Mutating a nanobody against a Lacticaseibacillus DUF2200 protein

An arginine projects from a helix of the target, a DUF2200 domain-containing protein from Lacticaseibacillus, and offers a binder both a positive charge and a long arm to lie against. The binder here was a 121-residue nanobody. All structures and binding effects described below were computed, not measured.

Target sequence: MTKSVGEMKMASIYALYLNKVRRKGRSQAELNAVLGWLTGWPEEELAALPETLTVAHFCDQAKWTTHADQISGMICGVRVEKVTDPLMRRVREMDKVVDELAKGRPIAKIIRSGQPN

Starting nanobody: QVQLQESGGGLVQAGGSLRLSCAASGRTDSIDTMGWFRQAPGTEREFVAAIITIDDESYYADSVKGRFTISIDKAKNTVYLQMNSLKPEDTAVYYCAAGDGPIFSGPADYWGQGTQVTVSS

In silico complex, binder last:
């Protein structure tokens, strides 16, 4: 059967994120810290996502950081405020922070808790 | 280091079919996901379909589910998009995309130059 993005297994997406960051020398603990901050999911749950959990359900259960819009404003020249599909906005936010981690950005710069100096 | 070359675009009447191809070359050893995006004039580039190369799982935008099928020939590093029951709103430049992680939200590592698909009514 054909599947939408929201119907994808979150465990499969997580595995792709992990492969990506490990190829760049970053650890699973660092990935879990960044995703945990962004999504509010506990790090131990990120490490053991059920095969039945969809991307849509993961995002729906997430407690997204209040700073998430600062992340998405910098992705591929597409502004988050123009994304009409809320699920795809959240996927874009996750993809962006994982890309920043893979490109060597210090976790302190990825985790946005206020305006940088 | 990865080059993507699309082919198969063209003009087709509504209800018709078209098959796009995208051949990847260069250093493809880290490519986890390949897929297709499209962009009509005055709109943002939008996700169409993607396939995860390790397990061949494929995923589609709601607007194309049931009409489009993505497949891959791993020996040729080539992904295909079979487009059936085409509608005028499918008219766009179709871009092949690839990345070493998921590409479904638009930030892919590699992009092709695009191939025009035009569906006339």
């Amino acid at each position: 059967m054909t599947k939408s993005v929201g119907e994808m297994k979150m465990a499969s997406i997580y595995a792709l994120y992990l492969n990506k960051v490990r190829r760049k020398g970053r650890s699973q603990a660092e990935l879990n810290a960044v995703l945990g901050w962004l999504t509010g999911w506990p790090e131990e749950e990120l490490a053991a996502l059920p095969e039945t959990l969809t991307v849509a359900h993961f995002c729906d259960q997430a407690k997204w950081t209040t700073h998430a819009d600062q992340i998405s404003g910098m992705i591929c020249g597409v502004r988050v405020e123009k994304v009409t599909d809320p699920l795809m906005r959240r996927v874009r936010e996750m993809d962006k922070v994982v890309d920043e981690l893979a490109k060597g950005r210090p976790i302190a710069k990825i985790i946005r808790s206020g305006q940088p100096n | 280091q990865v080059q993507l070359q699309e082919s198969g675009g063209g003009l087709v009447q509504a209800g018709g079919s078209l098959r796009l191809s995208c051949a990847a070359s260069g250093r493809t050893d880290s490519i986890d996901t390949m897929g297709w995006f499209r962009q009509a004039p005055g709109t943002e580039r939008e996700f169409v379909a993607a396939i995860i190369t390790i397990d061949d799982e494929s995923y589609y935008a709601d607007s194309v589910k049931g009409r489009f099928t993505i497949s891959i020939d791993k020996a040729k590093n080539t992904v295909y998009l079979q487009m059936n029951s085409l509608k005028p709103e499918d008219t766009a430049v179709y871009y092949c995309a690839a990345g070493d992680g998921p590409i479904f939200s638009g930030p892919a590592d590699y992009w092709g130059q695009g191939t025009q698909v035009t569906v006339s009514s």

Numbering runs sequentially along each chain, not by an antibody scheme. In the starting model that arginine, target R23, met S30 and D32 of the binder's first complementarity-determining region (CDR1). CDR2 and nearby framework residues covered the target's N-terminal stretch, while CDR3 reached from target V5 and I13 across to I75 and R92. Every mutation was in the binder, and each design was built from and compared with the best design so far, initially the starting nanobody.

1. From what the model says, P102->E likely diminished binding. This CDR3 proline had nestled against target I13, L16 and Y17, and the variant could not be placed reliably. Glutamate probably suited that greasy patch poorly, since burying a charge means giving up its water.

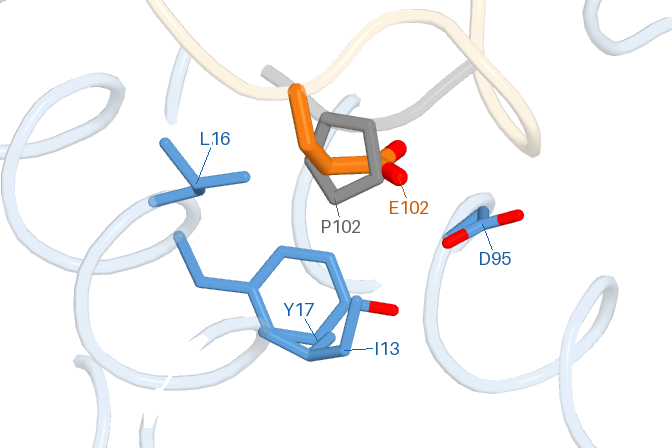
P102->E near target I13, L16 and Y17, with the old side chain gray, the new one orange and target residues blue. Each close-up shows one of several predicted models, with close polar atoms joined by dashes; the text goes by what most predictions agree on, which may be fewer bonds.

2. With E57->R + Y59->T + D100->M + F104->Y, the predicted grip loosened sharply, and the pose became uncertain. Binder E57 and D100 had formed salt bridges with target K9 and K20, which neither replacement could make. Y59 had lain against target K3 and M8, and F104 against V5, M8 and I13. No single mutation could be blamed.

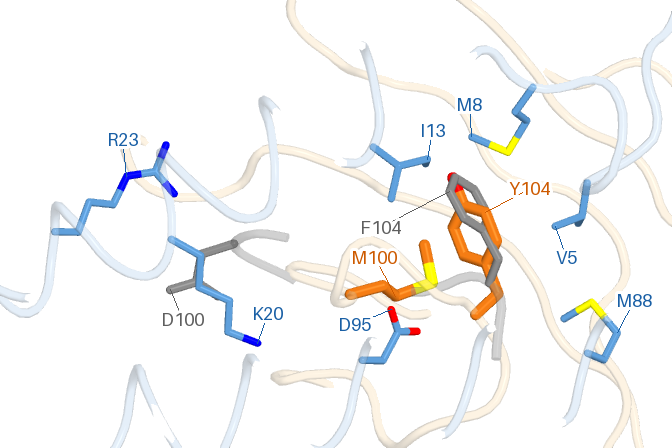
F104->Y and D100->M laid onto the earlier pose, near target V5, M8, I13 and K20.

3. The computed verdict on S30->Y + E57->K + Y59->F + P102->L was much worse binding, with no dependable pose. Lysine at 57 would face target K9 with a like charge. The other mutations altered residues that had touched target R23, M8 and the patch around I13, so repulsion was only one possible cause.

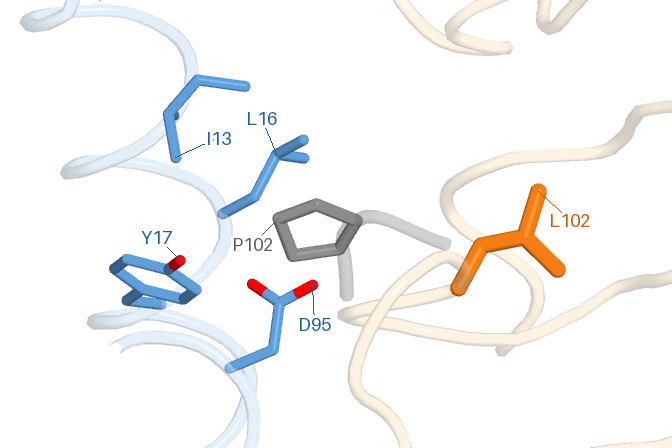
P102->L laid onto the earlier pose, near target I13, L16 and Y17.

4. The model suggested that Y59->N weakened binding. The CDR2 tyrosine had rested on target K3 and M8, whereas the variant found no trustworthy placement. A short, polar amide probably could not replace the ring's broad surface.

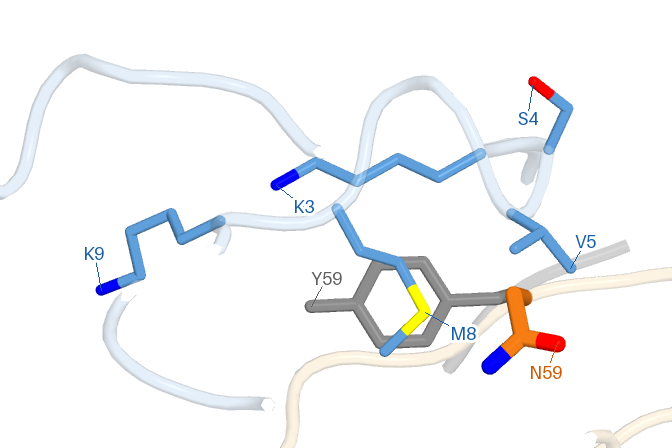
Y59->N near target K3 and M8.

5. Under F104->I, the predicted grip neither tightened nor loosened. Isoleucine kept this CDR3 position against target V5 and M8 but no longer reached I13. An aromatic ring therefore seemed dispensable here.

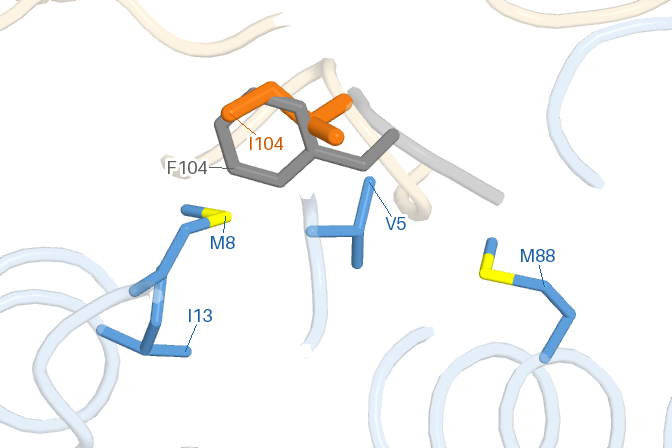
F104->I near target V5, M8 and I13.

6. For Y59->M, predicted binding worsened. Tyrosine's contacts with target K3 and M8 gave way to an uncertain pose. Methionine is hydrophobic but flexible, which suggested that greasiness alone was not enough.

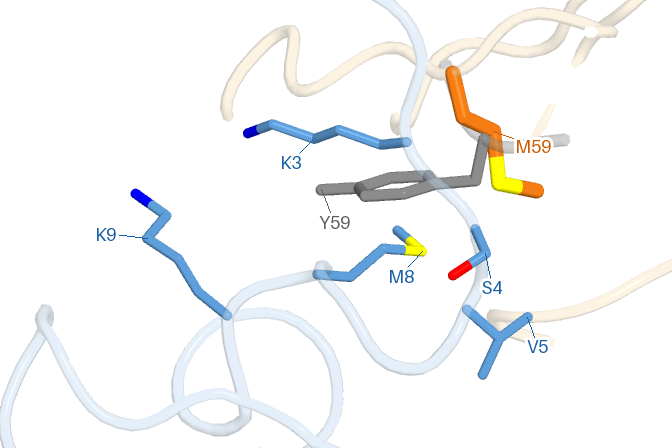
Y59->M near target K3 and M8.

7. According to the model, S30->T likely left binding about the same. Serine had leaned on target R23 and shared a backbone hydrogen bond with it, while threonine only grazed it. That contact apparently contributed little.

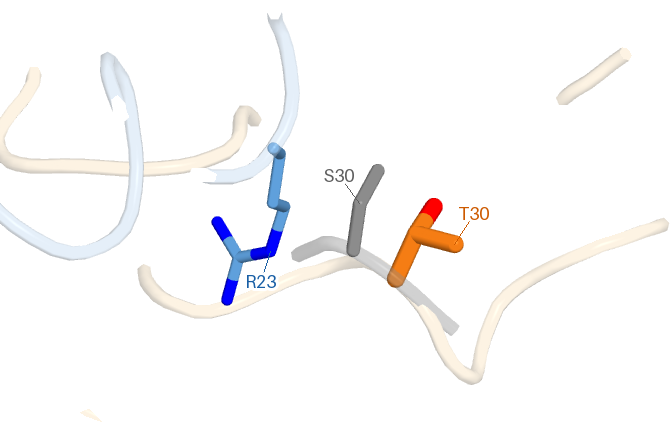
S30->T beside target R23.

8. With P107->L, the modelled grip tightened greatly. The CDR3 proline had touched target I75 and C76; leucine kept I75 and reached D95 and D99. Binder framework residues E44 and R45 also gained contact with target V78 and C76, respectively. A longer hydrophobic side chain, on a backbone freed from proline's ring, may have let the nanobody settle more fully. This became the best design so far.

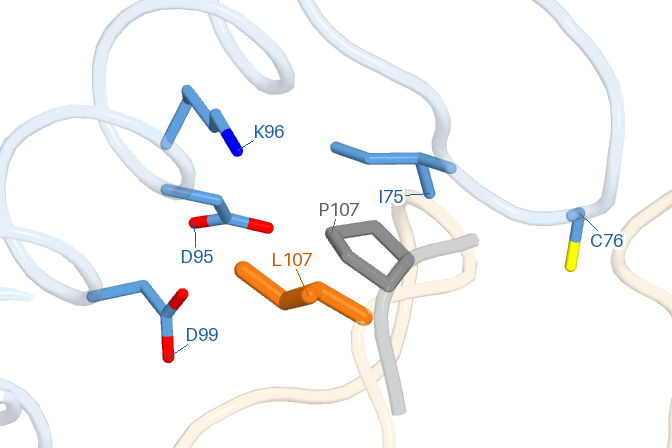
P107->L near target I75, C76, D95 and D99.

9. The computed verdict on Y59->I was steady binding, so tyrosine stayed. Isoleucine gave up target K3, kept M8 and added S4 and V5. Elsewhere, binder D100 traded a backbone hydrogen bond with target R23 for simple contact. A compact, branched side chain could apparently stand in for the ring, at least with L107 present.

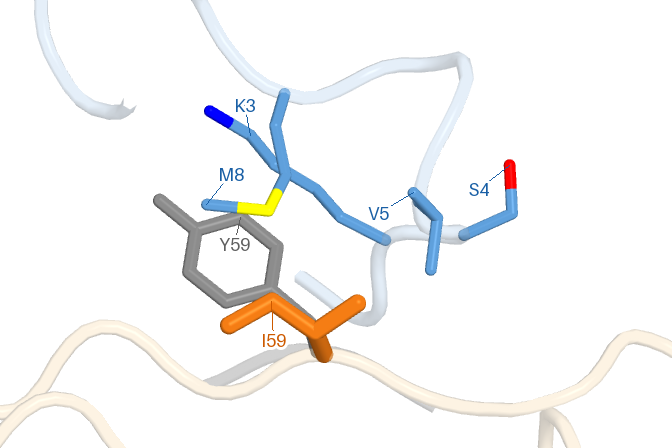
Y59->I near target K3, S4, V5 and M8.

10. From what the model says, F104->V likely enhanced binding, and it joined L107 in the best design so far. Of target V5, M8 and I13, valine retained only M8. Binder Y59 gained target E7 and binder K65 gained K3, while D100 lost its backbone hydrogen bond with R23. The smaller residue may have eased the neighbouring fit, though the contacts did not clearly explain the gain.

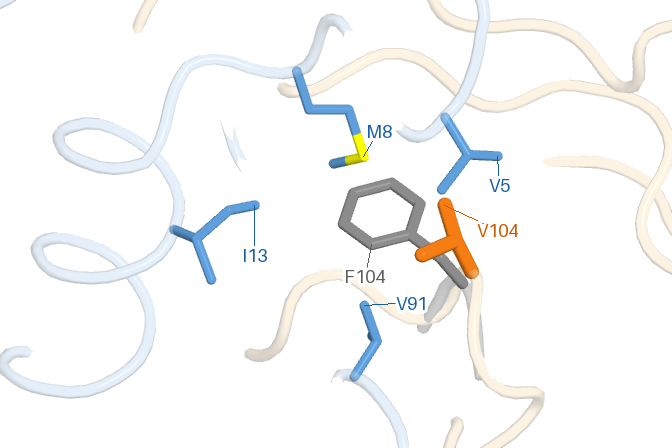
F104->V near target V5, M8 and I13.

11. Under D29->E + S30->I + D55->H + E57->V, the predicted grip loosened. Binder E57 had been forming salt bridges with target K3 and K9, and D55 a hydrogen bond with S12; neither replacement held a lasting contact. In CDR1, positions 29 and 30 were left with little or no hold on target R23. The lost charge pairing was a plausible but unisolated cause.

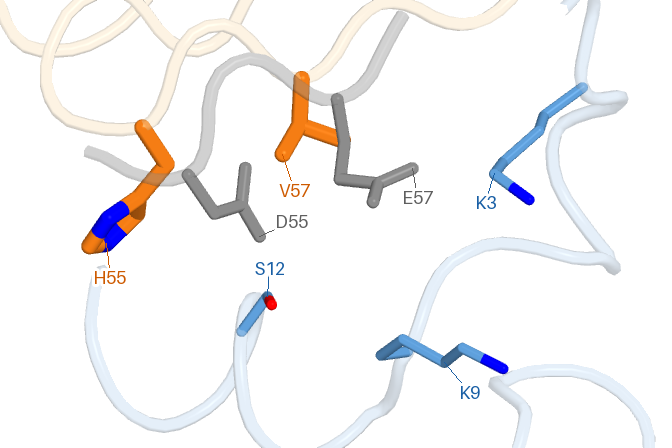
E57->V and D55->H near target K3, K9 and S12.

12. For S105->E, predicted binding worsened greatly, and no reliable pose emerged. This CDR3 serine had made a backbone hydrogen bond with target R92 and another hydrogen bond with D95. Glutamate might have looked like a partner for R92, but it probably crowded the site and repelled D95.

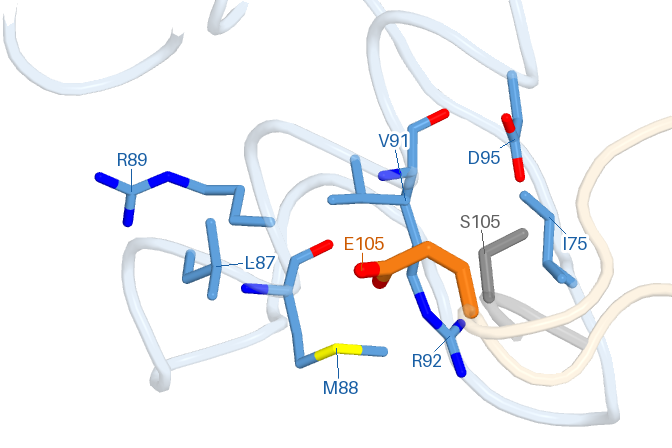
S105->E laid onto the earlier pose, near target R92 and D95.

13. The model indicated that Y59->D severely weakened binding. Tyrosine had by then been covering target K3, E7 and M8, and the variant could not be positioned with confidence. Aspartate likely removed that cover while bringing a negative charge close to E7.

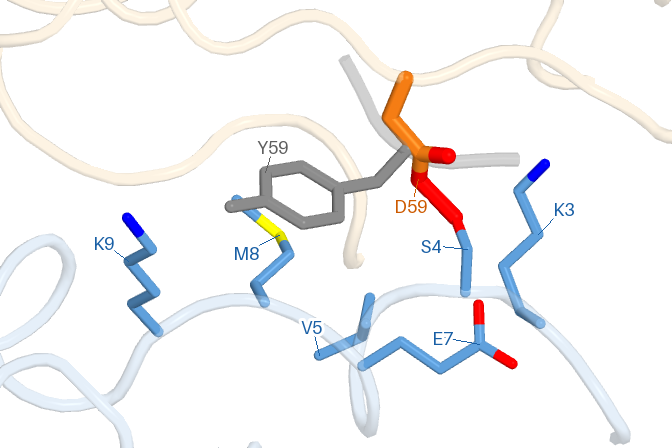
Y59->D near target K3, E7 and M8.

14. With S30->V + S58->D + S105->N + G106->L, the modelled grip loosened sharply. Asparagine at 105 still bonded to target D95 but lost the backbone hydrogen bond with R92. Leucine at 106 lost glycine's light touch on target I75 and C76, while V30 and D58 merely brushed R23 and K3. Binder R45 and V104 also left target C76 and M8. Added bulk may have distorted CDR3, though no mutation was isolated.

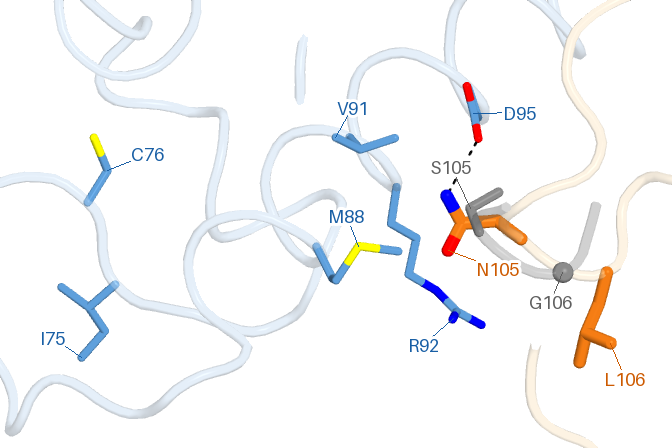
S105->N and G106->L near target I75, C76, R92 and D95.

15. The computed verdict on Y59->M, now alongside V104 and L107, was worse binding. Methionine kept target M8 but lost K3 and E7, and binder K65 and V104 parted from target K3 and M8. As in design 6, a flexible chain seemed a poor substitute for the ring.

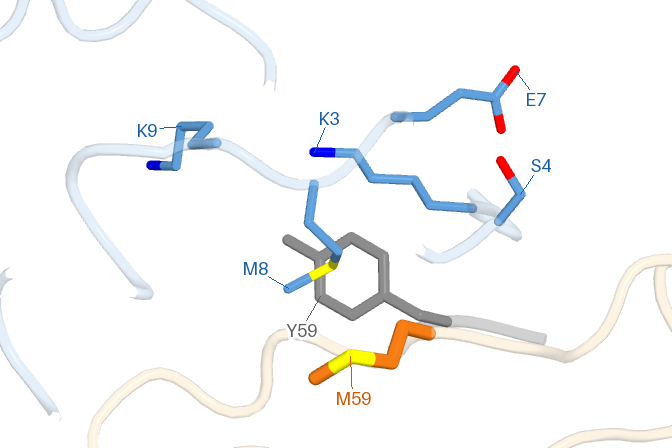
Y59->M near target K3, E7 and M8.

16. According to the model, Y59->K likely diminished binding greatly. Tyrosine's hold on target K3, E7 and M8 gave way to an unresolved pose. Lysine may have been repelled by target K3 and K9, but since aspartate also fared badly, either charge seemed unwelcome over M8.

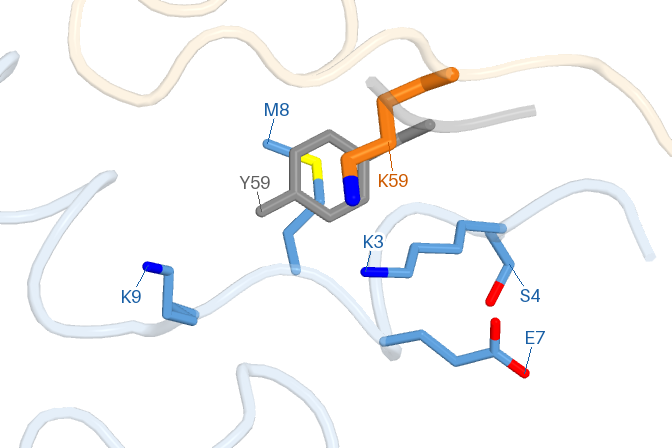
Y59->K near target K3, E7, M8 and K9.

17. Under I52->N + T53->L + D55->H + D109->N, the predicted grip tightened, and all four entered the best design so far. In CDR2, N52 kept isoleucine's contact with target L16, and H55 rested against S12 where aspartate had hydrogen-bonded. Positions 53 and 109 had no lasting target contact before or after. Binder E57 gained a hydrogen bond to target S12 and S30 regained its bond with R23, although E57 and Y59 lost K3 and Y59 lost E7. Credit could not be divided, and D55->H had also appeared in the weaker design 11.

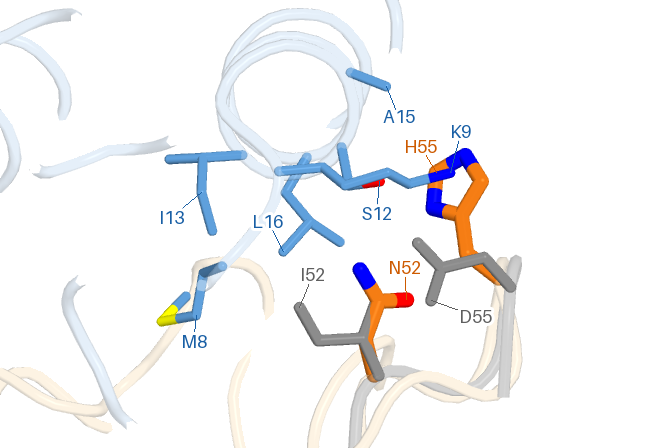
I52->N and D55->H near target S12 and L16.

18. For D29->S + S30->K + D32->L + E57->A, predicted binding worsened greatly. Binder L32 touched target L16 and N19 but lost aspartate's salt bridge with R23. K30 set a positive charge beside that arginine, and S29 no longer grazed it. A57 gave up target K9 and S12. Together, these changes probably spoiled the charge match.

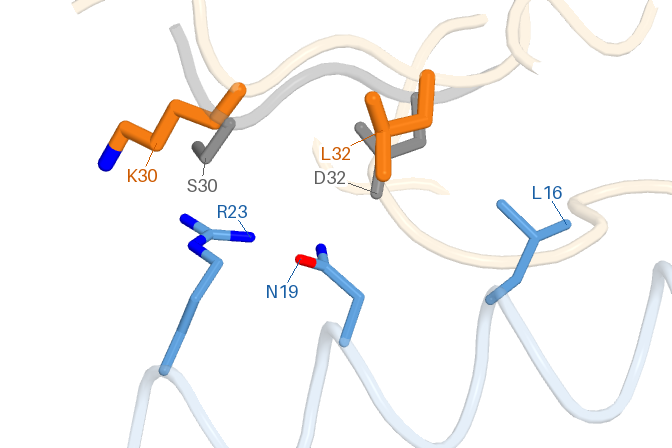
D32->L and S30->K near target L16, N19 and R23.

19. From what the model says, S105->G likely made little difference to binding, and serine was retained. Glycine lost the contacts with target D95 but kept the backbone hydrogen bond with R92. Small size and backbone placement thus seemed to matter more than the hydroxyl, although new contacts elsewhere, such as binder F37 with target C76, may have compensated.

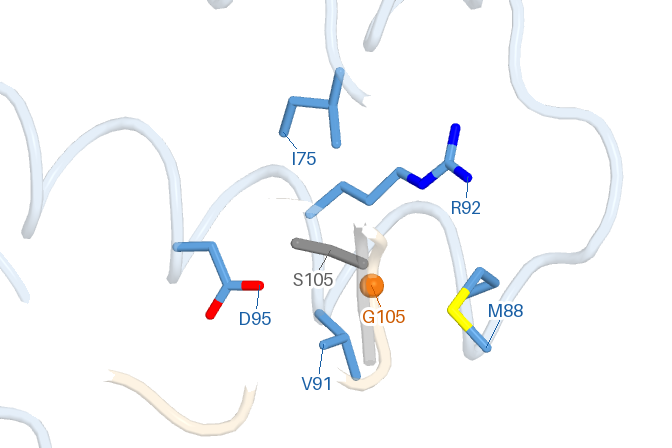
S105->G near target R92 and D95.

The best design overall was design 17, carrying I52->N + T53->L + D55->H + F104->V + P107->L + D109->N. It was predicted to bind far better than the starting nanobody, with a confidently modelled interface.

Final nanobody: QVQLQESGGGLVQAGGSLRLSCAASGRTDSIDTMGWFRQAPGTEREFVAAINLIHDESYYADSVKGRFTISIDKAKNTVYLQMNSLKPEDTAVYYCAAGDGPIVSGLANYWGQGTQVTVSS

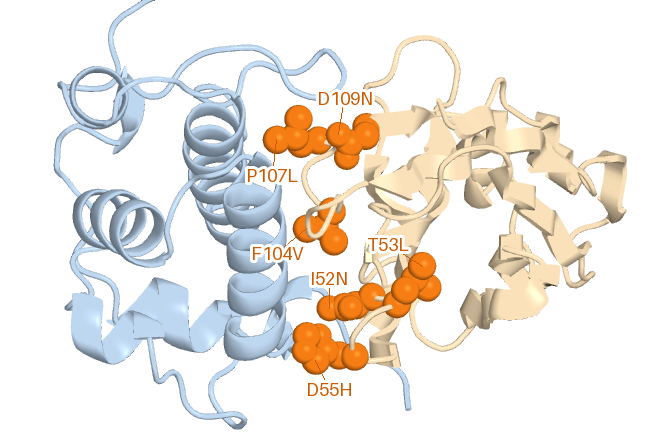
The final complex, with the target pale blue, the binder pale orange and side chains that differ from the start as orange spheres.

For this target, the predictions favored a hydrophobic CDR3 flanked by acidic residues. Leucine at binder 107, against target I75, D95 and D99, gave the largest predicted gain from a single mutation. Valine suited 104, near target V5 and M8. Proline remained at 102 over target I13, L16 and Y17, and a small residue, serine or glycine, suited 105 beside R92. Position 59 did best with tyrosine or isoleucine over target M8.

The predictions also favored keeping binder D32, E57 and D100 opposite target R23, K9 and K20, respectively, although these were only ever changed in combinations. They argued against glutamate at 102 or 105, against asparagine, methionine or either charge at 59 and, more tentatively, against positive residues facing target K9 or R23.